Designing a minibinder for a HEPN domain-containing protein

The target is a HEPN domain-containing protein from Nitrospirota.

Target sequence: MTDGISQKDVHHALEILGLTLPVTSEDLERAKRVQLYTWNPARYANLTNHPTQYMQAYKKAEEMTRTIEAAYALLRAVLVPDTEG

Starting minibinder: MRRQERLKRRLQRQLRRLASGIFRRFRSAPDAALDELMAELSEIAREIFEIYQEIQREEKETGEVDYERLLRRLRRLSRRAQRVKRRAERRLAQ

Co-folded model of the target and the binder:
């Protein structure tokens, strides 16, 4: 679809979301949801005994969330726009 | 300082209870109907992170923490957490 996205980038995004081709729009949405549940920073509330531990866990969860969202956006742009045909 | 620690712990306990109840119910079957609740939990966690970050910065720079501003943020966050809890309870009861 776009010239700026390589086959390697698509493969990496699929790995992040735990997907294999072919991918439907529904598959993509479900995979994103599963990964965002996994890395929701609220899950680290039990580590809040120590502010430093909470902050470290939050930063990791935020980083993973950004990675998931980027993978989703890439795959959405490349794989889904022409799939309803 | 000791009072701020008690407020932080209270807010963390609220988040912990919300998260535990929601994640226990949905760990095997993520549901689009819960996406809004999950986003709100994430926002609450972000606010707690920002409060900790601000306290850490103020302690390092001045040794004094703006207690009144911190309390206002914690009270707003506590009310938001209570609203999320009620919405979660209604959805989990159905």
């Amino acid at each position: 679809m776009t010239d700026g996205i390589s086959q390697k980038d698509v493969h990496h995004a699929l790995e992040i979301l735990g997907l294999t081709l072919p991918v439907t729009s529904e598959d993509l949405e479900r995979a994103k949801r599963v990964q965002l549940y996994t890395w929701n920073p609220a899950r680290y509330a039990n580590l809040t005994n120590h502010p430093t531990q909470y902050m470290q866990a939050y930063k990791k969860a935020e980083e993973m969330t950004r990675t998931i969202e980027a993978a989703y956006a890439l795959l959405r742009a490349v794989l889904v726009p022409d799939t309803e045909g | 300082m000791r009072r701020q620690e008690r407020l932080k712990r209270r807010l963390q306990r609220q988040l912990r209870r919300l998260a535990s109840g929601i994640f226990r119910r949905f760990r095997s079957a993520p549901d689009a109907a819960l996406d809004e609740l999950m986003a709100e939990l994430s926002e609450i966690a972000r606010e707690i992170f920002e409060i900790y970050q601000e306290i850490q910065r103020e302690e390092k720079e001045t040794g004094e923490v703006d207690y009144e501003r911190l309390l206002r943020r914690l009270r707003r966050l506590s009310r938001r957490a209570q609203r999320v809890k009620r919405r979660a309870e209604r959805r989990l009861a159905q």

Every structure and binding effect here is computed rather than measured.

Problem: The starting design is the incumbent, the best so far. Its F23 rests on target A42 and R43, its L41 grazes target A42, and its L34 makes no lasting contact. Is F23A/L34Y/L41T likely to hurt the interaction?

Solution: Yes, predicted binding falls sharply. Binder Y34 hydrogen-bonds to the backbone of target R33, but binder A23 and T41 only skim the surface. The new contacts may not repay the loss of the phenylalanine ring.

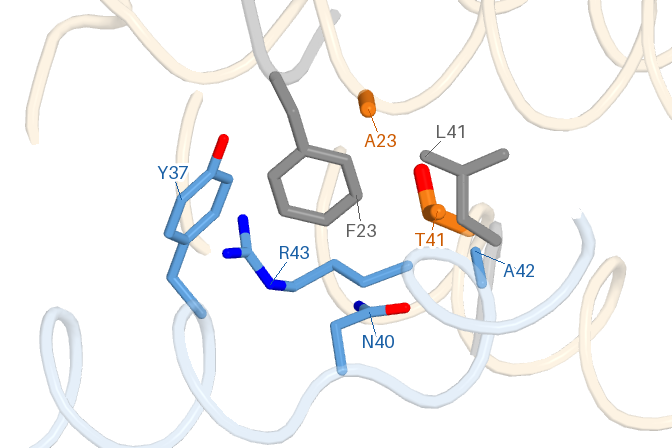
F23A/L41T, with old side chains in gray, new ones in orange, and target Y37, N40, A42 and R43 in blue. In every panel, a dashed line is a polar contact in that particular model; the description keeps to bonds found in a majority of the models.

Problem: Binder R16 brushes target N49, and binder L41 brushes target A42. Is the effect of R16I/L41R on affinity positive, negative or null?

Solution: Strongly negative, by prediction. The candidate cannot be placed reliably on the target. One guess is that arginine at 41 brings too much length and charge near target A42.

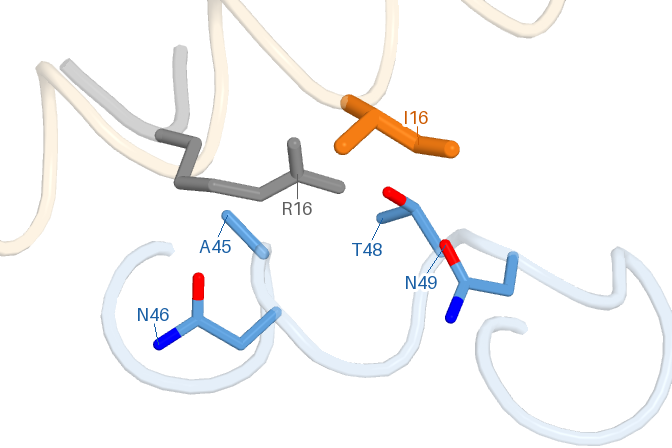
R16I overlaid on the earlier pose, near target A45, N46, T48 and N49.

Problem: Binder P30, in a loop, lies against target R33, V34 and Y37, while binder L34 has no regular partner. On the second helix, F49 covers target M55, Y58 and K59. Does P30F/L34Q/F49Q retain, exceed or fall short of the incumbent's binding?

Solution: It is predicted to fall far short, with no clear binding position. Polar glutamine is probably a poor substitute for a ring on that largely hydrophobic patch.

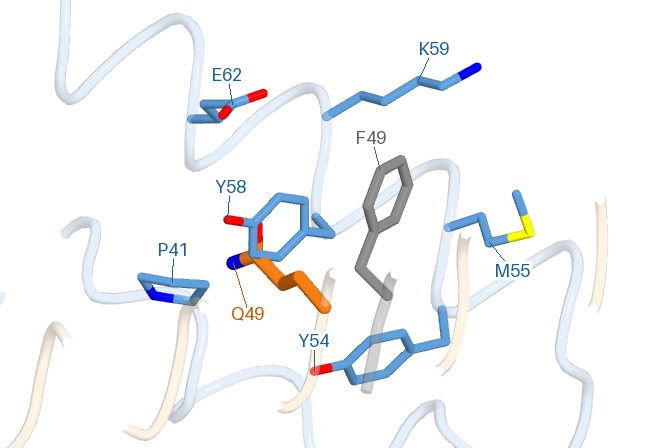
F49Q overlaid on the earlier pose, near target Y54, M55, Y58 and K59.

Problem: On the binder's first helix, R16 grazes target N49, F26 grazes target Y37, and I22 holds no contact. Its Q53 leans on target M55. Could R16H/I22T/F26W/Q53E weaken the interaction?

Solution: Unlikely; predicted binding improves, and this candidate becomes the incumbent. Binder H16 hydrogen-bonds to target T48 and N49, and binder W26 settles against target N40 and R43. Binder T22 stays free and E53 keeps the old contact. Histidine's polar ring and tryptophan's broad face plausibly help, though neither is tested alone.

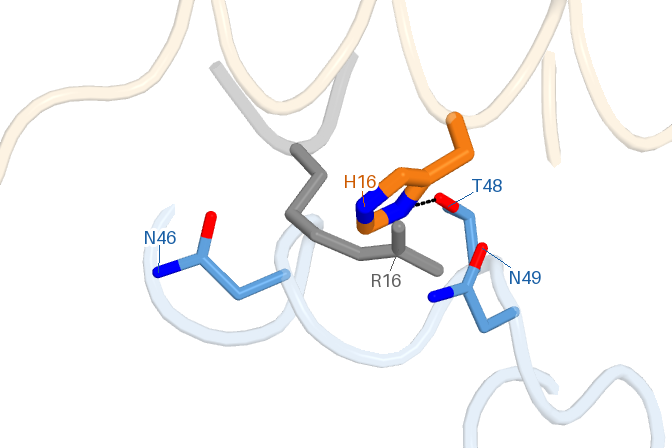
R16H near target N46, T48 and N49, with the old binder overlaid on the new pose.

Problem: Binder F23 now touches target A42 and A45. The binder's own A45 nestles against target P41, its backbone hydrogen-bonded to target Y54. Is F23E/A45L likely to hurt?

Solution: Yes, badly, according to the prediction, which finds no convincing complex. Glutamate would put charge against two methyl groups, and leucine may overfill the space that alanine occupies.

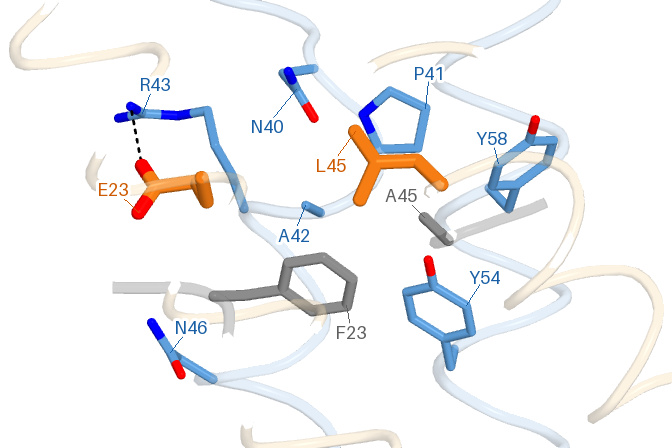
F23E/A45L near target P41, A42, R43, Y54 and Y58.

Problem: Binder H16 hydrogen-bonds to target T48 and N49, and binder W26 meets target N40 and R43. Binder F49 and Q56 share target M55. Is the effect of H16T/W26Y/F49M/Q56I positive, negative or null?

Solution: Negative, with a large predicted loss. Binder M49 and I56 still reach target M55, and binder Y26 turns to target Y37, but binder T16 loses histidine's hydrogen bonds. That loss and the reduced aromatic surface may both contribute.

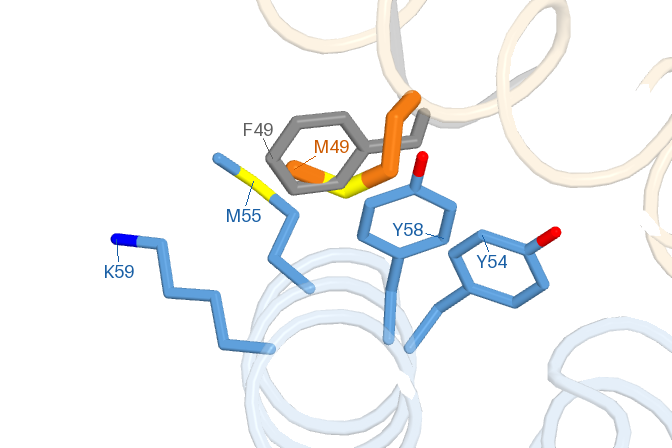
F49M among target Y54, M55, Y58 and K59.

Problem: Binder D35 forms a salt bridge with target R33. Binder F49 and Y52 together cover target P51, Y54, M55, Y58 and K59, and binder Y52 hydrogen-bonds to the backbone of target T48. Does D35S/F49S/Y52Q match, beat or trail the incumbent?

Solution: It trails far behind in predicted binding, and its placement is uncertain. Replacing both rings with polar side chains probably strips away much of the hydrophobic interface.

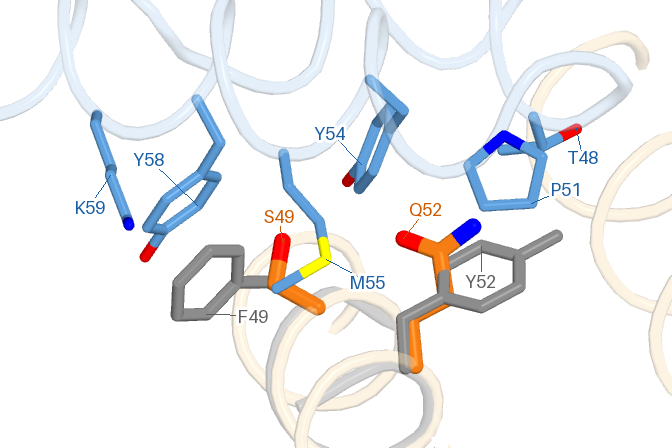
F49S/Y52Q overlaid on the earlier pose, near target P51, Y54, M55 and Y58.

Problem: Binder F23 sits on target A42 and A45, binder D35 pairs with target R33, and binder R46 lies along target Y58. Could F23H/D35E/R46L weaken the interaction?

Solution: Yes, modelled binding is much weaker. The binder shifts, its H23 meeting target R43 and its E35 losing contact, while its L46 still reaches target Y58. Binder H16 also loses its hydrogen bond to target N49, suggesting that the disturbance spreads beyond the mutated sites.

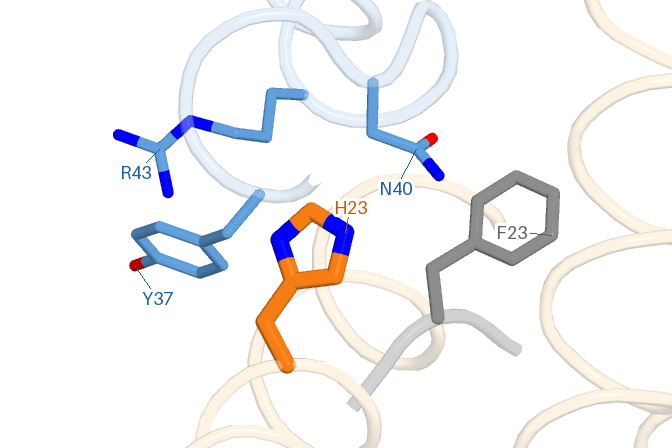
F23H near target Y37, N40 and R43, with the old binder overlaid on the new pose.

Problem: Binder R25 has no consistent target contact. Binder Y52 presses on target P51, Y54 and M55 and hydrogen-bonds to the backbone of target T48. Is R25I/Y52F likely to hurt?

Solution: No, it is predicted to help, and both mutations join the incumbent. Binder F52 gives up the hydrogen bond but packs against the same residues, so the hydroxyl seems dispensable. Binder I25 remains unengaged, while binder W26 gains hydrogen bonding with target Y37. Phenylalanine may be easier to bury than tyrosine, but either mutation could be responsible.

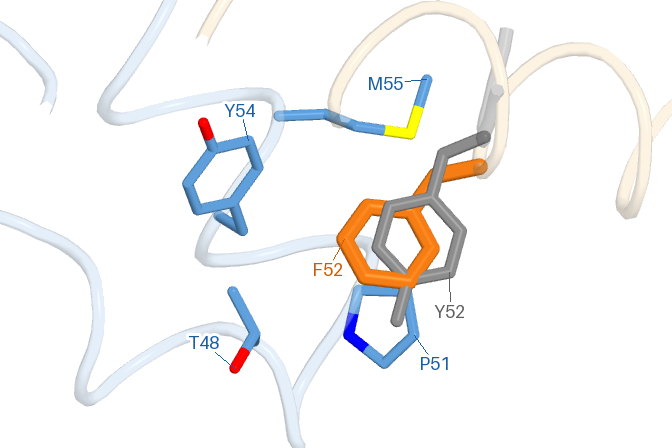
Y52F among target T48, P51, Y54 and M55.

Problem: Binder F23 contacts target R43 and A45, and binder W26 spans target Y37, N40, A42 and R43. Binder D31 touches target V34, and binder F49 covers target M55, Y58 and K59. Is F23L/W26T/D31A/F49L positive, negative or null for affinity?

Solution: The computed effect is heavily negative. Binder T26 merely skims target A42, binder A31 disengages, and the new leucines miss target A45 and K59. Smaller side chains apparently cannot cover what the rings do.

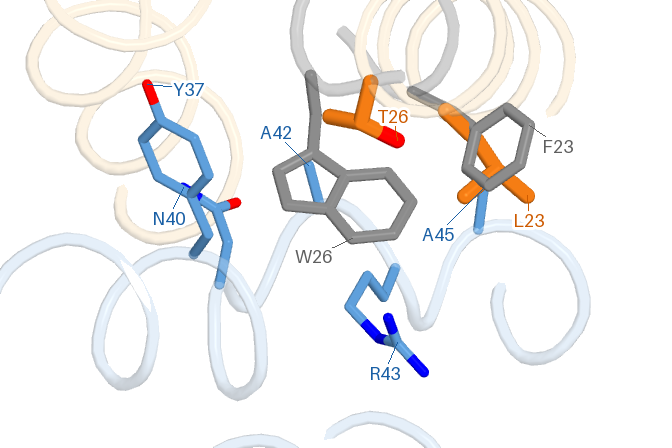
F23L/W26T near target Y37, N40, A42, R43 and A45.

Problem: Binder R27 lightly touches target Y37, and binder I48 rests on target Y54. Does R27V/I48V retain, exceed or fall short of the incumbent's binding?

Solution: It falls short in the prediction. Both valines keep those contacts, but binder W26 loses its hydrogen bond to the backbone of target Y37, and packing on target M55 and Y58 thins. Valine is short and a poor helix former, which might loosen the fit.

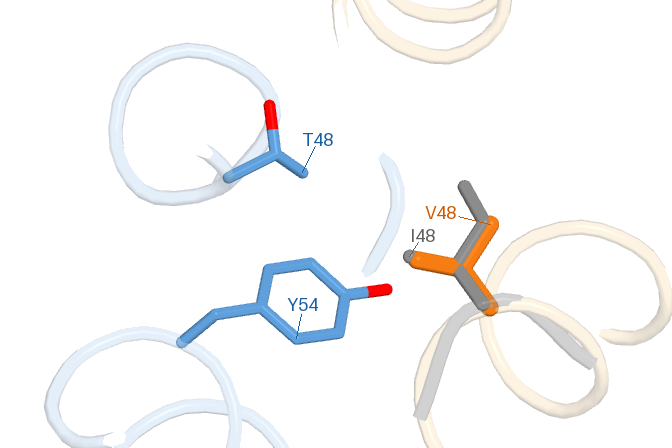
I48V beside target T48 and Y54.

Problem: Binder W26 and M38 both lie against target Y37, hydrogen-bonding to target Y37 and N40 respectively. Binder A45 fits against target P41 and Y58. Could W26F/M38L/A45E weaken the interaction?

Solution: Yes, it is expected to. Binder F26 keeps the packing without the hydrogen bonds, binder L38 only grazes target N40, and binder E45 loses target Y54 and Y58. The missing indole NH and methionine's lost reach may each play a part.

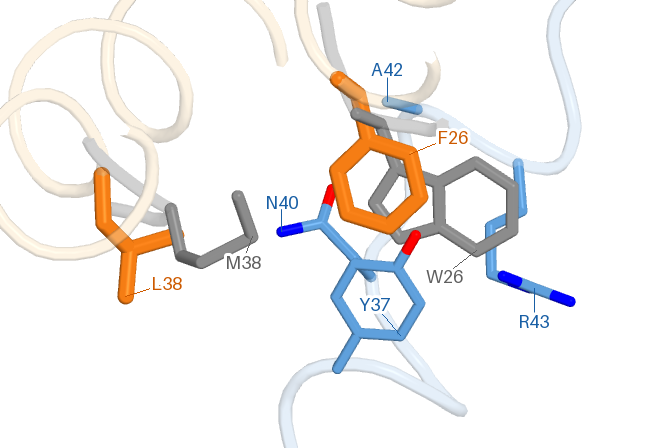
W26F/M38L near target Y37, N40, A42 and R43.

Problem: Binder T22 and L41 brush target A42, binder A29 brushes target Y37, and binder R46 leans on target Y58. Is T22L/A29G/L41K/R46A likely to hurt?

Solution: Yes, predicted binding drops steeply, leaving no trustworthy arrangement to inspect. Like L41R earlier, L41K puts positive charge near target A42, a possible shared cause that neither candidate isolates.

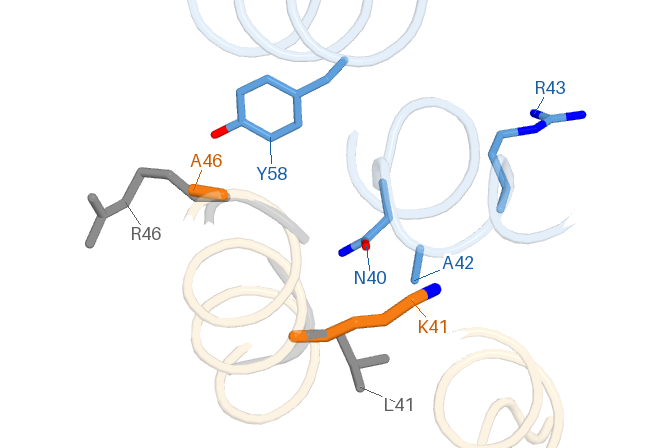
L41K/R46A overlaid on the earlier pose, near target N40, A42, R43 and Y58.

Problem: Binder M38 touches target Y37, its backbone hydrogen-bonded to target N40. Binder E53 rests on target M55. Is the effect of M38T/E53L positive, negative or null?

Solution: Negative, by a wide predicted margin. Binder L53 keeps its partner, whereas binder T38 loses both the packing and the hydrogen bond. As with leucine, a branched side chain at 38 seems unable to reach where methionine does.

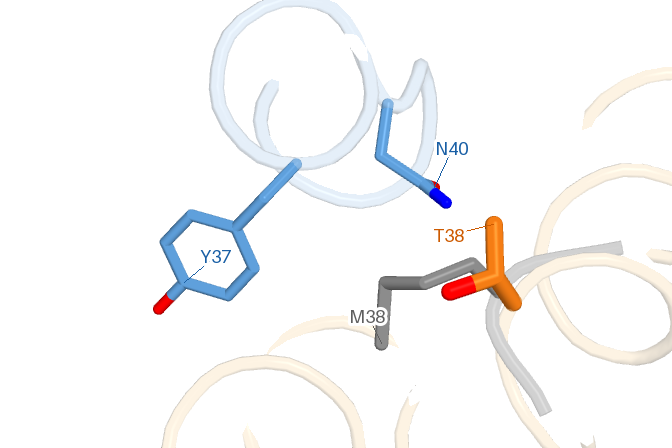
M38T beside target Y37 and N40.

Problem: Binder A45 sits against target P41 and Y58, and the neighbouring binder R46 shares that tyrosine. Does A45R/R46K match, beat or trail the incumbent?

Solution: It is predicted to trail badly, with no dependable bound structure. Lysine preserves the charge at 46, so the likelier culprit is a long arginine forced into alanine's space.

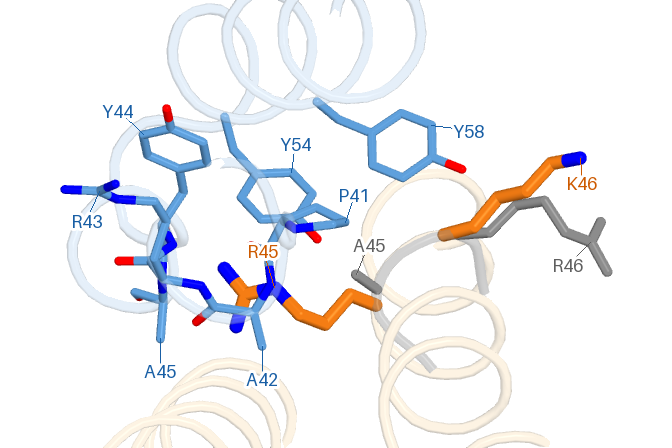
A45R/R46K overlaid on the earlier pose, near target P41, A42, Y54 and Y58.

Problem: Binder A19 contacts target A45 and T48, binder D35 touches target R33, and binder E36 has no lasting partner. Could A19G/D35E/E36D weaken the interaction?

Solution: Unlikely; modelled binding strengthens, making this candidate the incumbent. Binder G19 only skims the target, and neither acidic residue holds a contact. However, binder T22 now meets target A42 and A45, and binder H16 hydrogen-bonds to the backbone of target N49. Removing a methyl group may let the first helix settle closer, though glycine is not tested alone.

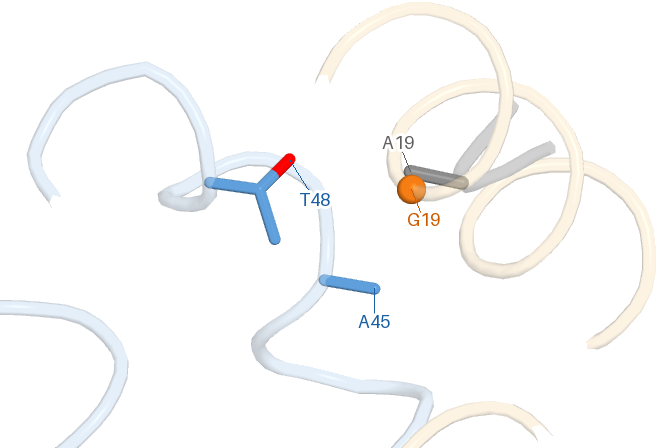
A19G beside target A45 and T48.

Problem: Binder L15 grazes target T48, and binder R46 lies along target Y58. Is L15A/R46P likely to hurt?

Solution: Yes, the predicted damage is large. Both contacts survive, but binder M38 loses its hydrogen bond to target N40, and binder S42 leaves target P41. Proline lacks the backbone NH that a helix relies on and probably distorts this stretch.

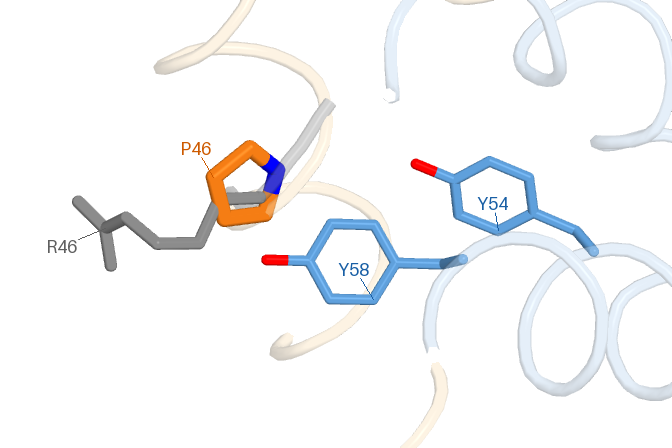
R46P beside target Y54 and Y58.

Problem: Binder P30 brushes target Y37, and binder A45 abuts target P41 and Y58. Binder F49 and F52 cover the patch around target M55. Is P30F/A45W/F49G/F52I positive, negative or null for affinity?

Solution: Strongly negative in the prediction, which cannot settle on a complex. Tryptophan probably crowds position 45, while glycine and isoleucine remove the rings just along the helix.

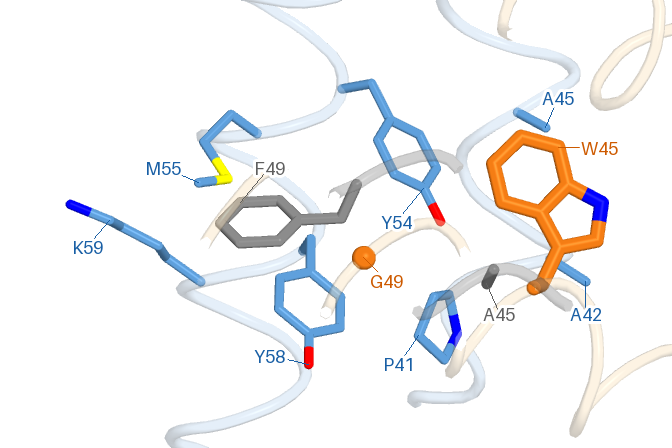
A45W/F49G near target P41, A42, Y54, M55, Y58 and K59.

The best design carries R16H/A19G/I22T/R25I/F26W/D35E/E36D/Y52F/Q53E and is predicted to bind far better than the start.

Final sequence: MRRQERLKRRLQRQLHRLGSGTFRIWRSAPDAALEDLMAELSEIAREIFEIFEEIQREEKETGEVDYERLLRRLRRLSRRAQRVKRRAERRLAQ

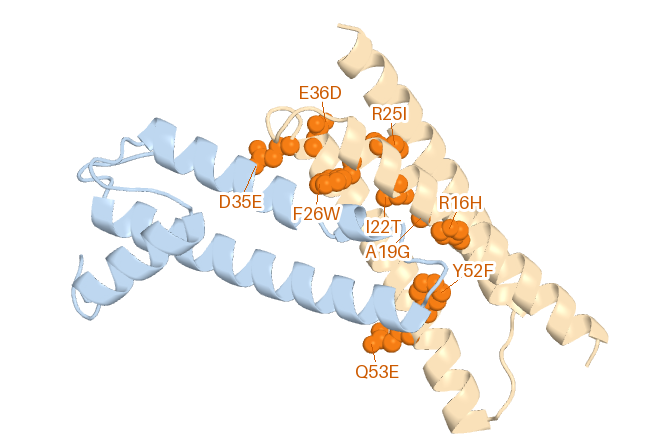
The final complex, with the target in pale blue, the binder in pale orange, and side chains that differ from the start as orange spheres.

The predictions favor a binder that lays aromatic rings on this target from two helices. On the first, F23 covers target R43, A45 and N46, and W26 spans target Y37, N40, A42 and R43 while hydrogen-bonding to the tyrosine. On the second, F49 and F52 cover target P51, Y54, M55, Y58 and K59, supported by binder I48. Around these rings, the favored binder has histidine at 16 to hydrogen-bond with target T48 and N49, a flexible methionine at 38 to reach target Y37, and small residues at 19 and 45.

The predictions disfavor candidates that remove or shrink those rings, enlarge binder A45, put a branched residue at 38, add positive charge at 41, or place proline within the second helix. Because every candidate changes several residues at once, each of these preferences remains an inference.